The starting design is a 116-residue nanobody set against an IS110 family transposase from Hyphomicrobiales, possibly just one domain of that protein. Both the structures and the verdicts on whether a change helps, hurts or preserves binding come from computation, not measurement.

Target: MPRTSPSRLARDLTPVHSHAAAVDIGATMHVAAVSPRCDPEPVRTFGTFTGDLQRLADWFEPCRVATVALEATGVSWIPLYEVLTQRGFAVS

Starting design: QVQLVESGGGLVQPRGSLRLSCAASGFTSSILLMSWYRQAPGKEREMVSTIRLTGRYTNYSDSVKGRFTISRDNAKNTVYLHMNSLKPEDTAVYYCNAVTRNSNPWGQGTQVTVSS

Modelled complex:
């Protein structure tokens, strides 16, 4: 039997998940996602220069993001980690 | 667990000022951010302001920018909403909310009424 509708799955996200964001770290760009409850366009792509990383963090603030999961290989995550922790996000 | 108790609401004249308090108790070291929301009769609850407790970031809805200020006193585990230049449309029940690593508690609310 199929599971309940996708809207019910979205409602089953805990309030903690609603304040969680994720970033897929790339060498030339980052793909960041917030809860769909926070933004009707919940997935955005950002560049890797400092101004881009600040704009990414600026997007997370009105979404009330509290925790951020970074997915990366190598060391390309370090500048974003530094920006996010400096601004008070809990990064894992 | 974290418990939130609001206080400081009341009746105030237009263009007046008021300070709301949200006292947090329990496992307060788990709190990552705190917010004020409000709900006027017949309207949806809306975010007013948010403060991030580790990084000092603050955010405000457009309707309150320049008039309201959110602040915190970590020693008292208390967040304040300083409301200035109050308007009748600010009349609402104001709720405190926190996001912790594993929960999203709400306070019971405090009434603010702005009338001449």
């Amino acid at each position: 039997m199929p599971r309940t509708s996708p809207s019910r799955l979205a409602r089953d996200l805990t309030p903690v998940h609603s304040h969680a964001a994720a970033v897929d770290i790339g060498a030339t760009m980052h793909v960041a996602a917030v809860s769909p409850r926070c933004d009707p366009e919940p997935v955005r792509t950002f560049g890797t220069f400092t101004g881009d990383l600040q704009r990414l963090a600026d997007w997370f603030e009105p979404c009330r993001v509290a925790t951020v999961a970074l997915e990366a290989t190598g060391v390309s995550w370090i500048p974003l980690y530094e920006v996010l922790t400096q601004r008070g996000f809990a990064v894992s | 667990q974290v418990q939130l108790v609001e206080s400081g609401g009341g009746l105030v004249q237009p263009r007046g000022s008021l300070r709301l308090s949200c006292a947090a108790s329990g496992f307060t070291s788990s709190i990552l951010l705190m917010s004020w929301y409000r709900q006027a009769p017949g309207k949806e609850r809306e975010m007013v302001s948010t403060i991030r407790l580790t990084g000092r970031y603050t955010n405000y809805s457009d309707s309150v920018k320049g008039r309201f200020t959110i602040s915190r006193d970590n020693a008292k585990n208390t967040v304040y909403l300083h409301m200035n230049s109050l308007k009748p449309e600010d009349t609402a029940v104001y709720y405190c909310n926190a996001v912790t690593r594993n929960s999203n508690p709400w306070g019971q609310g405090t009434q603010v009424t702005v009338s001449s």

Residues are numbered sequentially along each chain, not by an antibody scheme. In CDR1, L32 and L33 lie on the target's R64, A66 and A90. The binder's S35, N97 and framework Y37 hydrogen-bond to target R64. CDR2 covers target E61, V65, G88 and F89, while CDR3 reaches target H19. Each mutant is made from, and compared with, the best design so far, called the working design. Replacements are always in the binder.

## Mutant 1: L33W, V99R, N104H

L33 rests on target R64 and A66, while V99 packs against target H19 and N104 hydrogen-bonds to it. With all three replaced, the design ranks worse and is set aside. No reliable pose emerges, so the cause is uncertain. Tryptophan may be too bulky here, or the added arginine may be unwelcome near target R64.

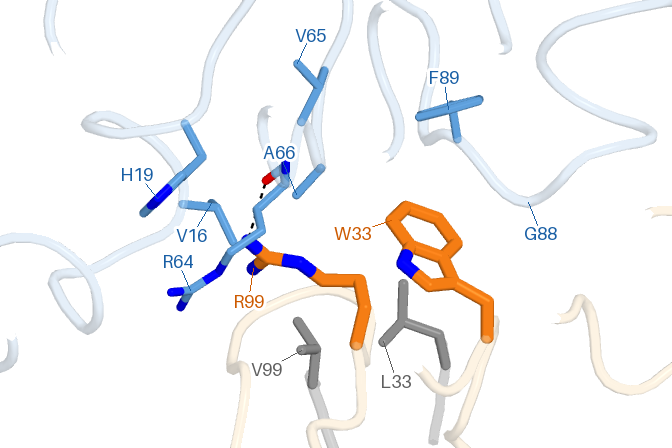
L33W and V99R near target H19, R64 and A66, with old side chains in gray, new ones in orange and target residues in blue. These views use one predicted model apiece and draw its polar contacts as dashes; the discussion ignores those that don't recur across predictions.

## Mutant 2: G55N, N104E

G55 only grazes target R87 and G88, and N104 hydrogen-bonds to target H19. The pair is predicted to stabilize the complex, and this becomes the working design. N55 hydrogen-bonds to the target backbone at T85 and Q86. E104 keeps the H19 bond and adds a salt bridge to target R64. Either could explain the gain. Elsewhere, binder N59 now bonds to target E61, and binder Y57 moves from E61 to R87.

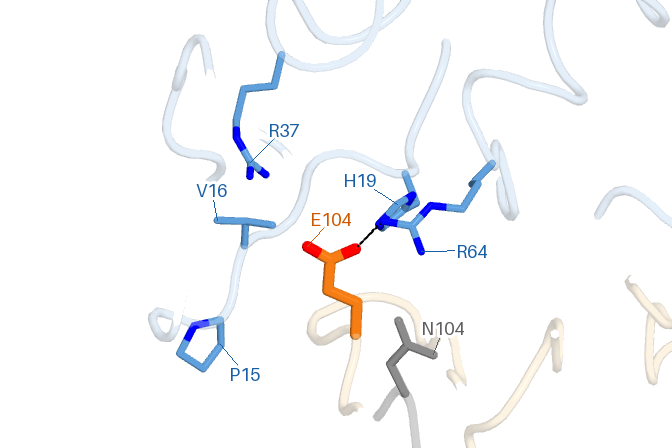
N104E with target H19 and R64.

## Mutant 3: T54I

T54, in CDR2, touches target G88 and hydrogen-bonds to its backbone. Isoleucine ranks better and is carried forward. It gives up the hydrogen bond and packs against target A90, which suggests that nonpolar contact is worth more than a hydroxyl beside these small residues.

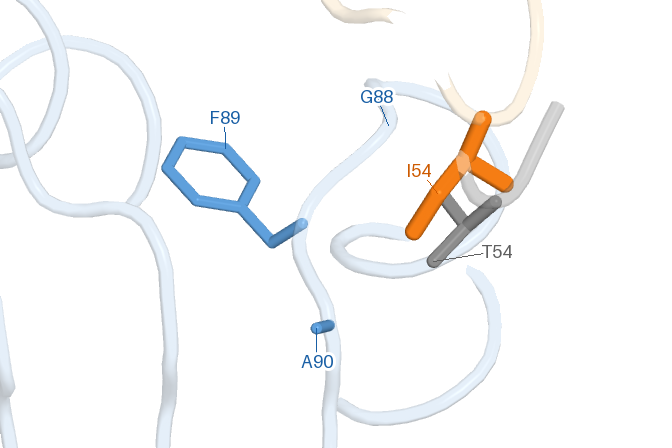
T54I beside target G88, F89 and A90.

## Mutant 4: L32Y, L33I, R101E

Here L32 touches target A66, L33 touches R64, and R101 in CDR3 touches T67. The mutant is expected to be a stronger binder, so all three replacements stay. The pose shifts, and Y32 spreads over target A66, T67 and A90. I33 remains on R64, E101 has no lasting contact, and binder I54 moves to target G88. The ring's wider coverage is a plausible reason, though its share is not isolated.

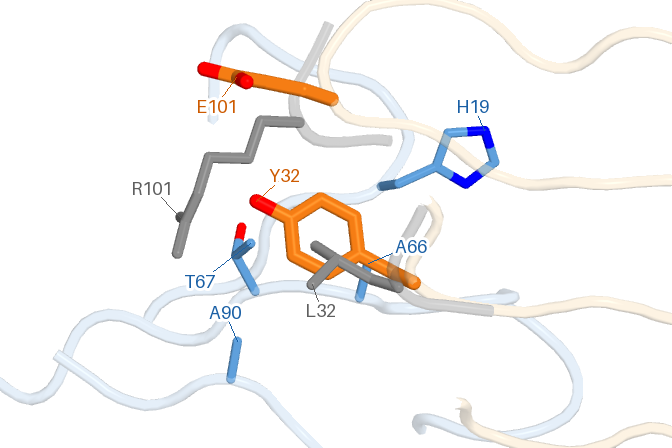
L32Y and R101E with target H19, A66, T67 and A90.

## Mutant 5: R52Y, N55D, N59F

R52 forms a salt bridge with target E61, bonds to the V65 backbone and lies against G88 and F89. N55 bonds to the target's T85 and Q86 backbone, and N59 to E61. By the model, this mutant is far less likely to bind. It has no dependable pose, perhaps because so many polar contacts of CDR2 are disturbed at once.

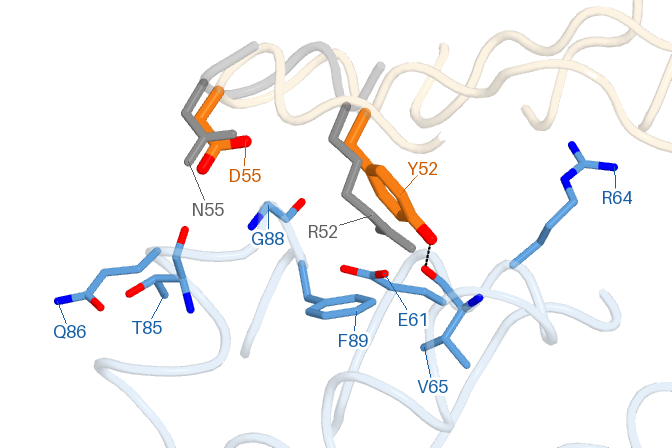
R52Y and N55D among target E61, V65, T85, Q86, G88 and F89.

## Mutant 6: Y32L, N55G

Both positions return to their starting residues, from a tyrosine covering target A66, T67 and A90 and an asparagine bonded to T85 and Q86. The result ranks far worse. L32 reaches only A66, and G55 holds no steady contact. At least one of the two earlier replacements therefore seems to matter a great deal.

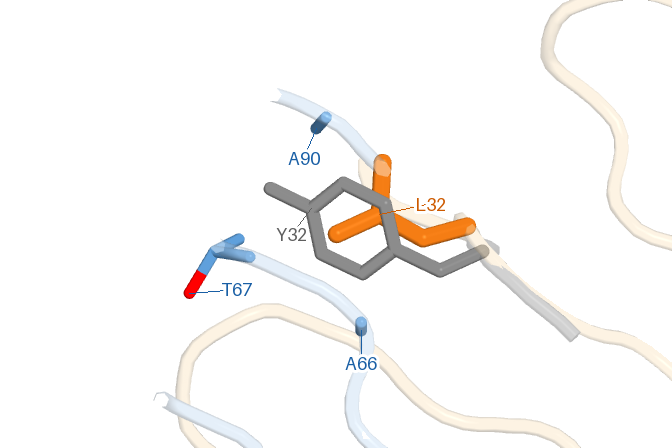
Y32L with target A66, T67 and A90.

## Mutant 7: R52H

This replacement changes only the arginine that links target E61, V65, G88 and F89. It is predicted to destabilize the complex greatly. H52 still hydrogen-bonds to E61 and touches G88 and F89, but the salt bridge and the V65 backbone bond are gone. Histidine, shorter and mostly neutral, probably cannot supply arginine's combination of reach and charge.

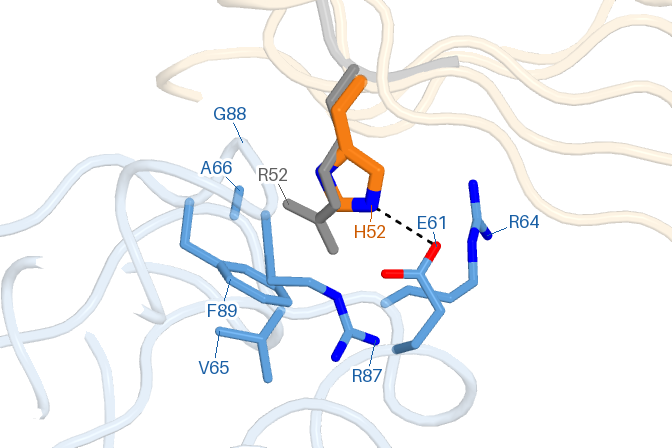
R52H with target E61, V65, G88 and F89.

## Mutant 8: T50L, I54P, E104Q

T50 brushes target E61, I54 sits on G88, and E104 engages both H19 and R64. Expected binding is much weaker. L50 still hardly touches E61, and P54 loses steady contact. Q104 hydrogen-bonds to target S18 and R64 but cannot form a salt bridge. Binder N55 and N59 also lose their hydrogen bonds, so proline may be distorting CDR2, on top of the lost charge at 104.

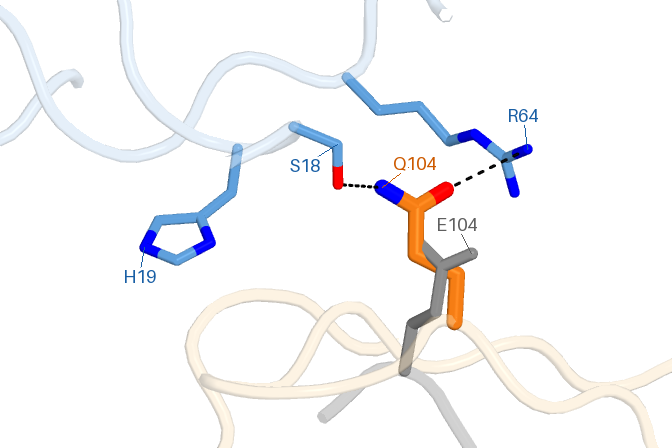
E104Q with target S18, H19 and R64.

## Mutant 9: Y32Q, I54V, E104S

Y32 covers the target patch around A66, I54 touches G88, and E104 contacts H19 and pairs with R64. This combination ranks worse. Q32 scarcely reaches A66, V54 stays on G88, and S104 keeps H19 without the salt bridge. Binder N55 also loses its bond to T85. The missing ring and charge look more costly than the smaller side chain at 54, though the three are not separated.

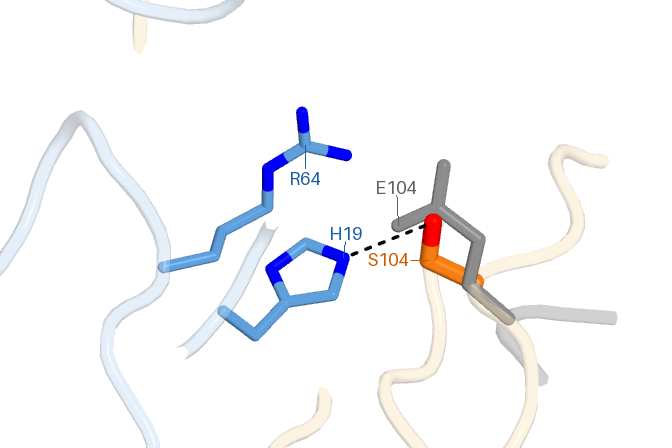
E104S with target H19 and R64.

## Mutant 10: S35Y, N59I

S35 by now has no consistent target contact, and N59 hydrogen-bonds to target E61. The model finds this mutant more likely to bind, making it the working design. Y35 packs against target R64 and I59 against E61. Binder Y37 regains its bond to R64, E104 bonds to target S18, and I33 leaves R64. Long charged side chains also offer surface to pack against, which either new residue may exploit.

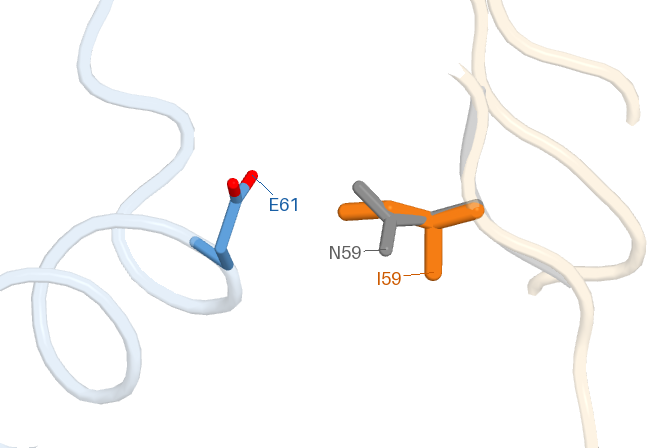
N59I beside target E61, with the old binder laid onto the new pose.

## Mutant 11: Y57D, N97K

Y57 leans on target R87, and N97 hydrogen-bonds to target R64. A large destabilization is predicted. D57 puts a negative charge close to target E61, while K97 drops the R64 bond and only skims H19. Several neighboring contacts disappear too. Repulsion from E61 is a likely contributor, and lysine is probably a poor partner for positively charged R64.

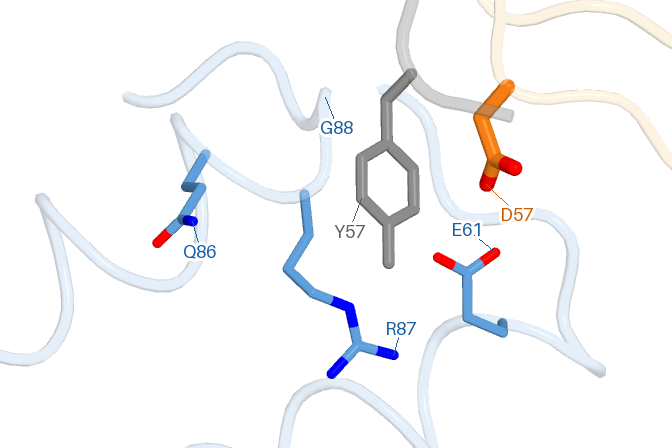
Y57D with target E61 and R87.

## Mutant 12: Y32D, I59N

In the working design, Y32 lies across target H19, A66 and T67, and I59 rests on E61. The mutant ranks far below it. D32 retains only A66, and N59 barely meets E61. Since asparagine at 59 served in earlier working designs, suspicion falls mainly on trading a broad ring for a small acid, though both changes remove packing.

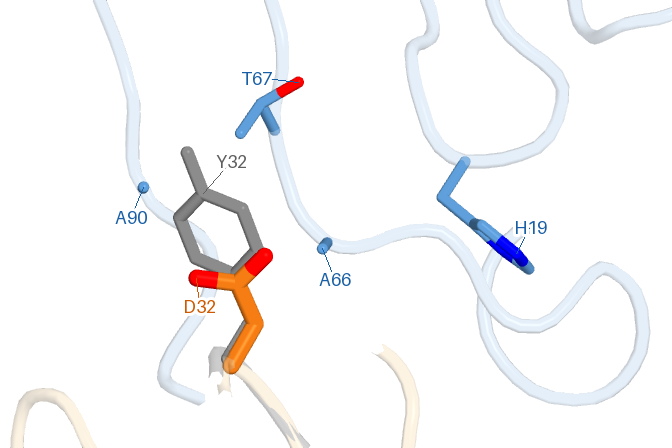
Y32D with target H19, A66, T67 and A90.

## Mutant 13: Y35R, N55S

Y35 packs against target R64, and N55 holds the target backbone at T85 and Q86. Binding becomes much less likely, by the model. Without a trustworthy pose, the reasons are guesses: arginine at 35 could repel R64, and serine may be too short to make asparagine's bonds.

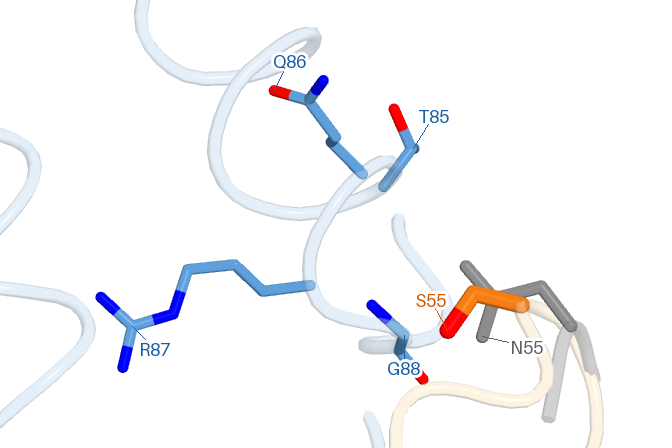
N55S near target T85, Q86, R87 and G88.

## Mutant 14: R52L

Leucine takes the place of the arginine that pairs with target E61 and bonds to the V65 backbone. This single replacement ranks far worse, and the model cannot settle on a pose. Leucine can make neither polar interaction, so hydrophobic bulk alone is apparently not enough here.

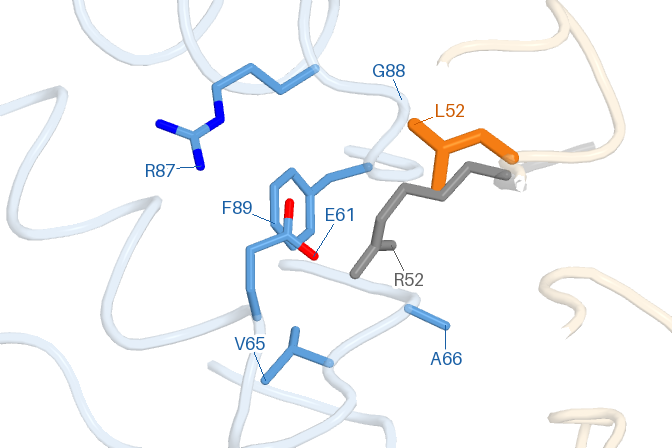
R52L with target E61, V65, G88 and F89, the variant laid onto the earlier design's pose.

## Mutant 15: Y57I, I59K

Y57 and I59 pack against target R87 and E61, respectively. A weaker binder is expected from replacing them. Both contacts survive, but K59 brings its positive charge near R87, and binder N55 loses its bond to Q86. Lysine might seem a natural match for E61, yet the nearby target arginine may cancel that benefit.

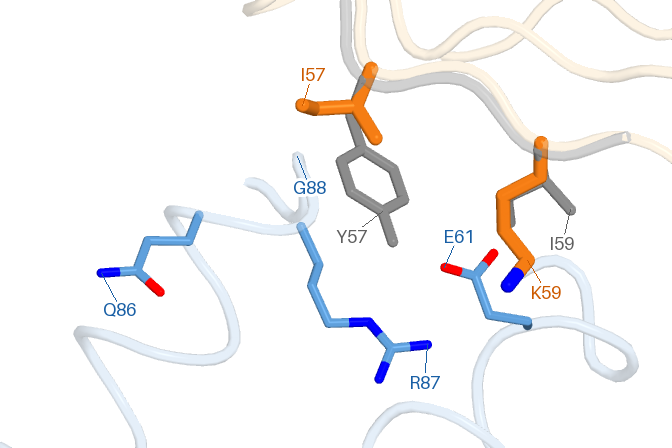
Y57I and I59K with target E61 and R87.

## Mutant 16: R52Q, I59R

Both old residues meet target E61, R52 through its salt bridge and I59 through packing. The complex is predicted to be far less stable. The nanobody adopts a different pose, with Q52 just grazing target A33 and R59 grazing target V31. An arginine at 59 does not appear to stand in for the one lost at 52.

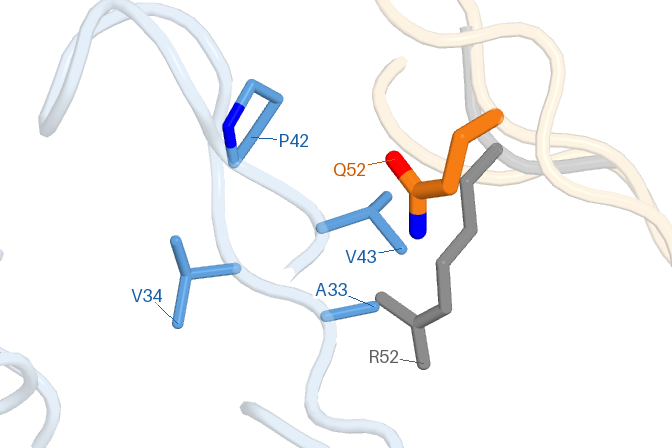
R52Q near target A33, V34, P42 and V43, with the old binder laid onto the new pose.

## Mutant 17: N55E

N55 hydrogen-bonds to the target backbone at T85 and Q86, the end of a helix. Glutamate ranks far worse. E55 only packs against target G88, and binder I54 loses its contact there. A helix end typically exposes carbonyl oxygens, to which asparagine can donate hydrogen bonds and a charged glutamate cannot.

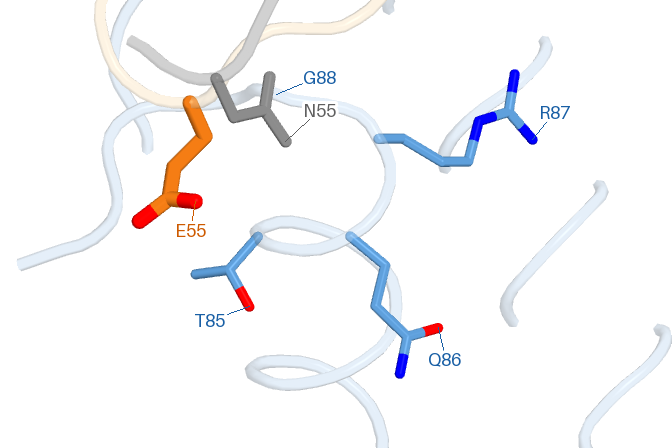
N55E with target T85, Q86, R87 and G88.

## What this target wants

The best design overall is mutant 10, which ranks far better than the start and has a confidently predicted interface. It carries L32Y, L33I, S35Y, T54I, G55N, N59I, R101E and N104E.

Final design: QVQLVESGGGLVQPRGSLRLSCAASGFTSSIYIMYWYRQAPGKEREMVSTIRLINRYTIYSDSVKGRFTISRDNAKNTVYLHMNSLKPEDTAVYYCNAVTENSEPWGQGTQVTVSS

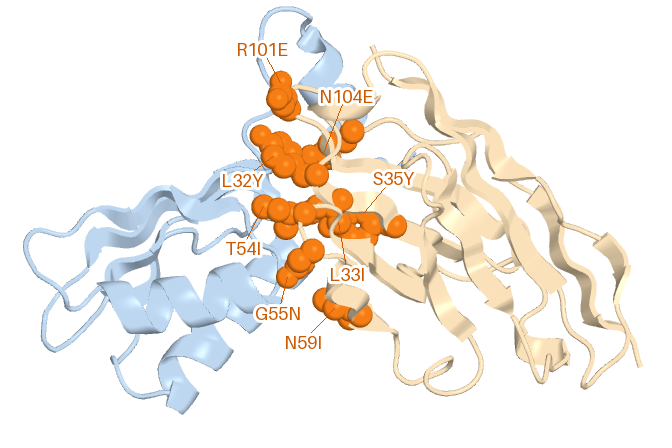
The whole final complex, with the target in pale blue, the binder in pale orange and side chains that differ from the start as orange spheres.

The predictions most clearly favor three CDR2 residues, each tested alone. Arginine at 52 pairs with target E61 and bonds to the V65 backbone. Asparagine at 55 bonds to the backbone at T85 and Q86. Isoleucine at 54 does better than threonine beside G88 and A90.

Other preferences rest on combined replacements and are less certain. The model favors a broad ring at binder position 32, over target H19, A66 and T67, and packing from Y57 on R87 and I59 on E61. Target R64 is best surrounded, with packing from Y35 and V99, hydrogen bonds from Y37 and N97, and a salt bridge from E104.

The predictions argue against replacing R52 or N55, shrinking Y32, or putting proline at 54. They also suggest avoiding positive charge near target R64 or R87 and negative charge near E61, so check a charged residue against all its neighbors on the target.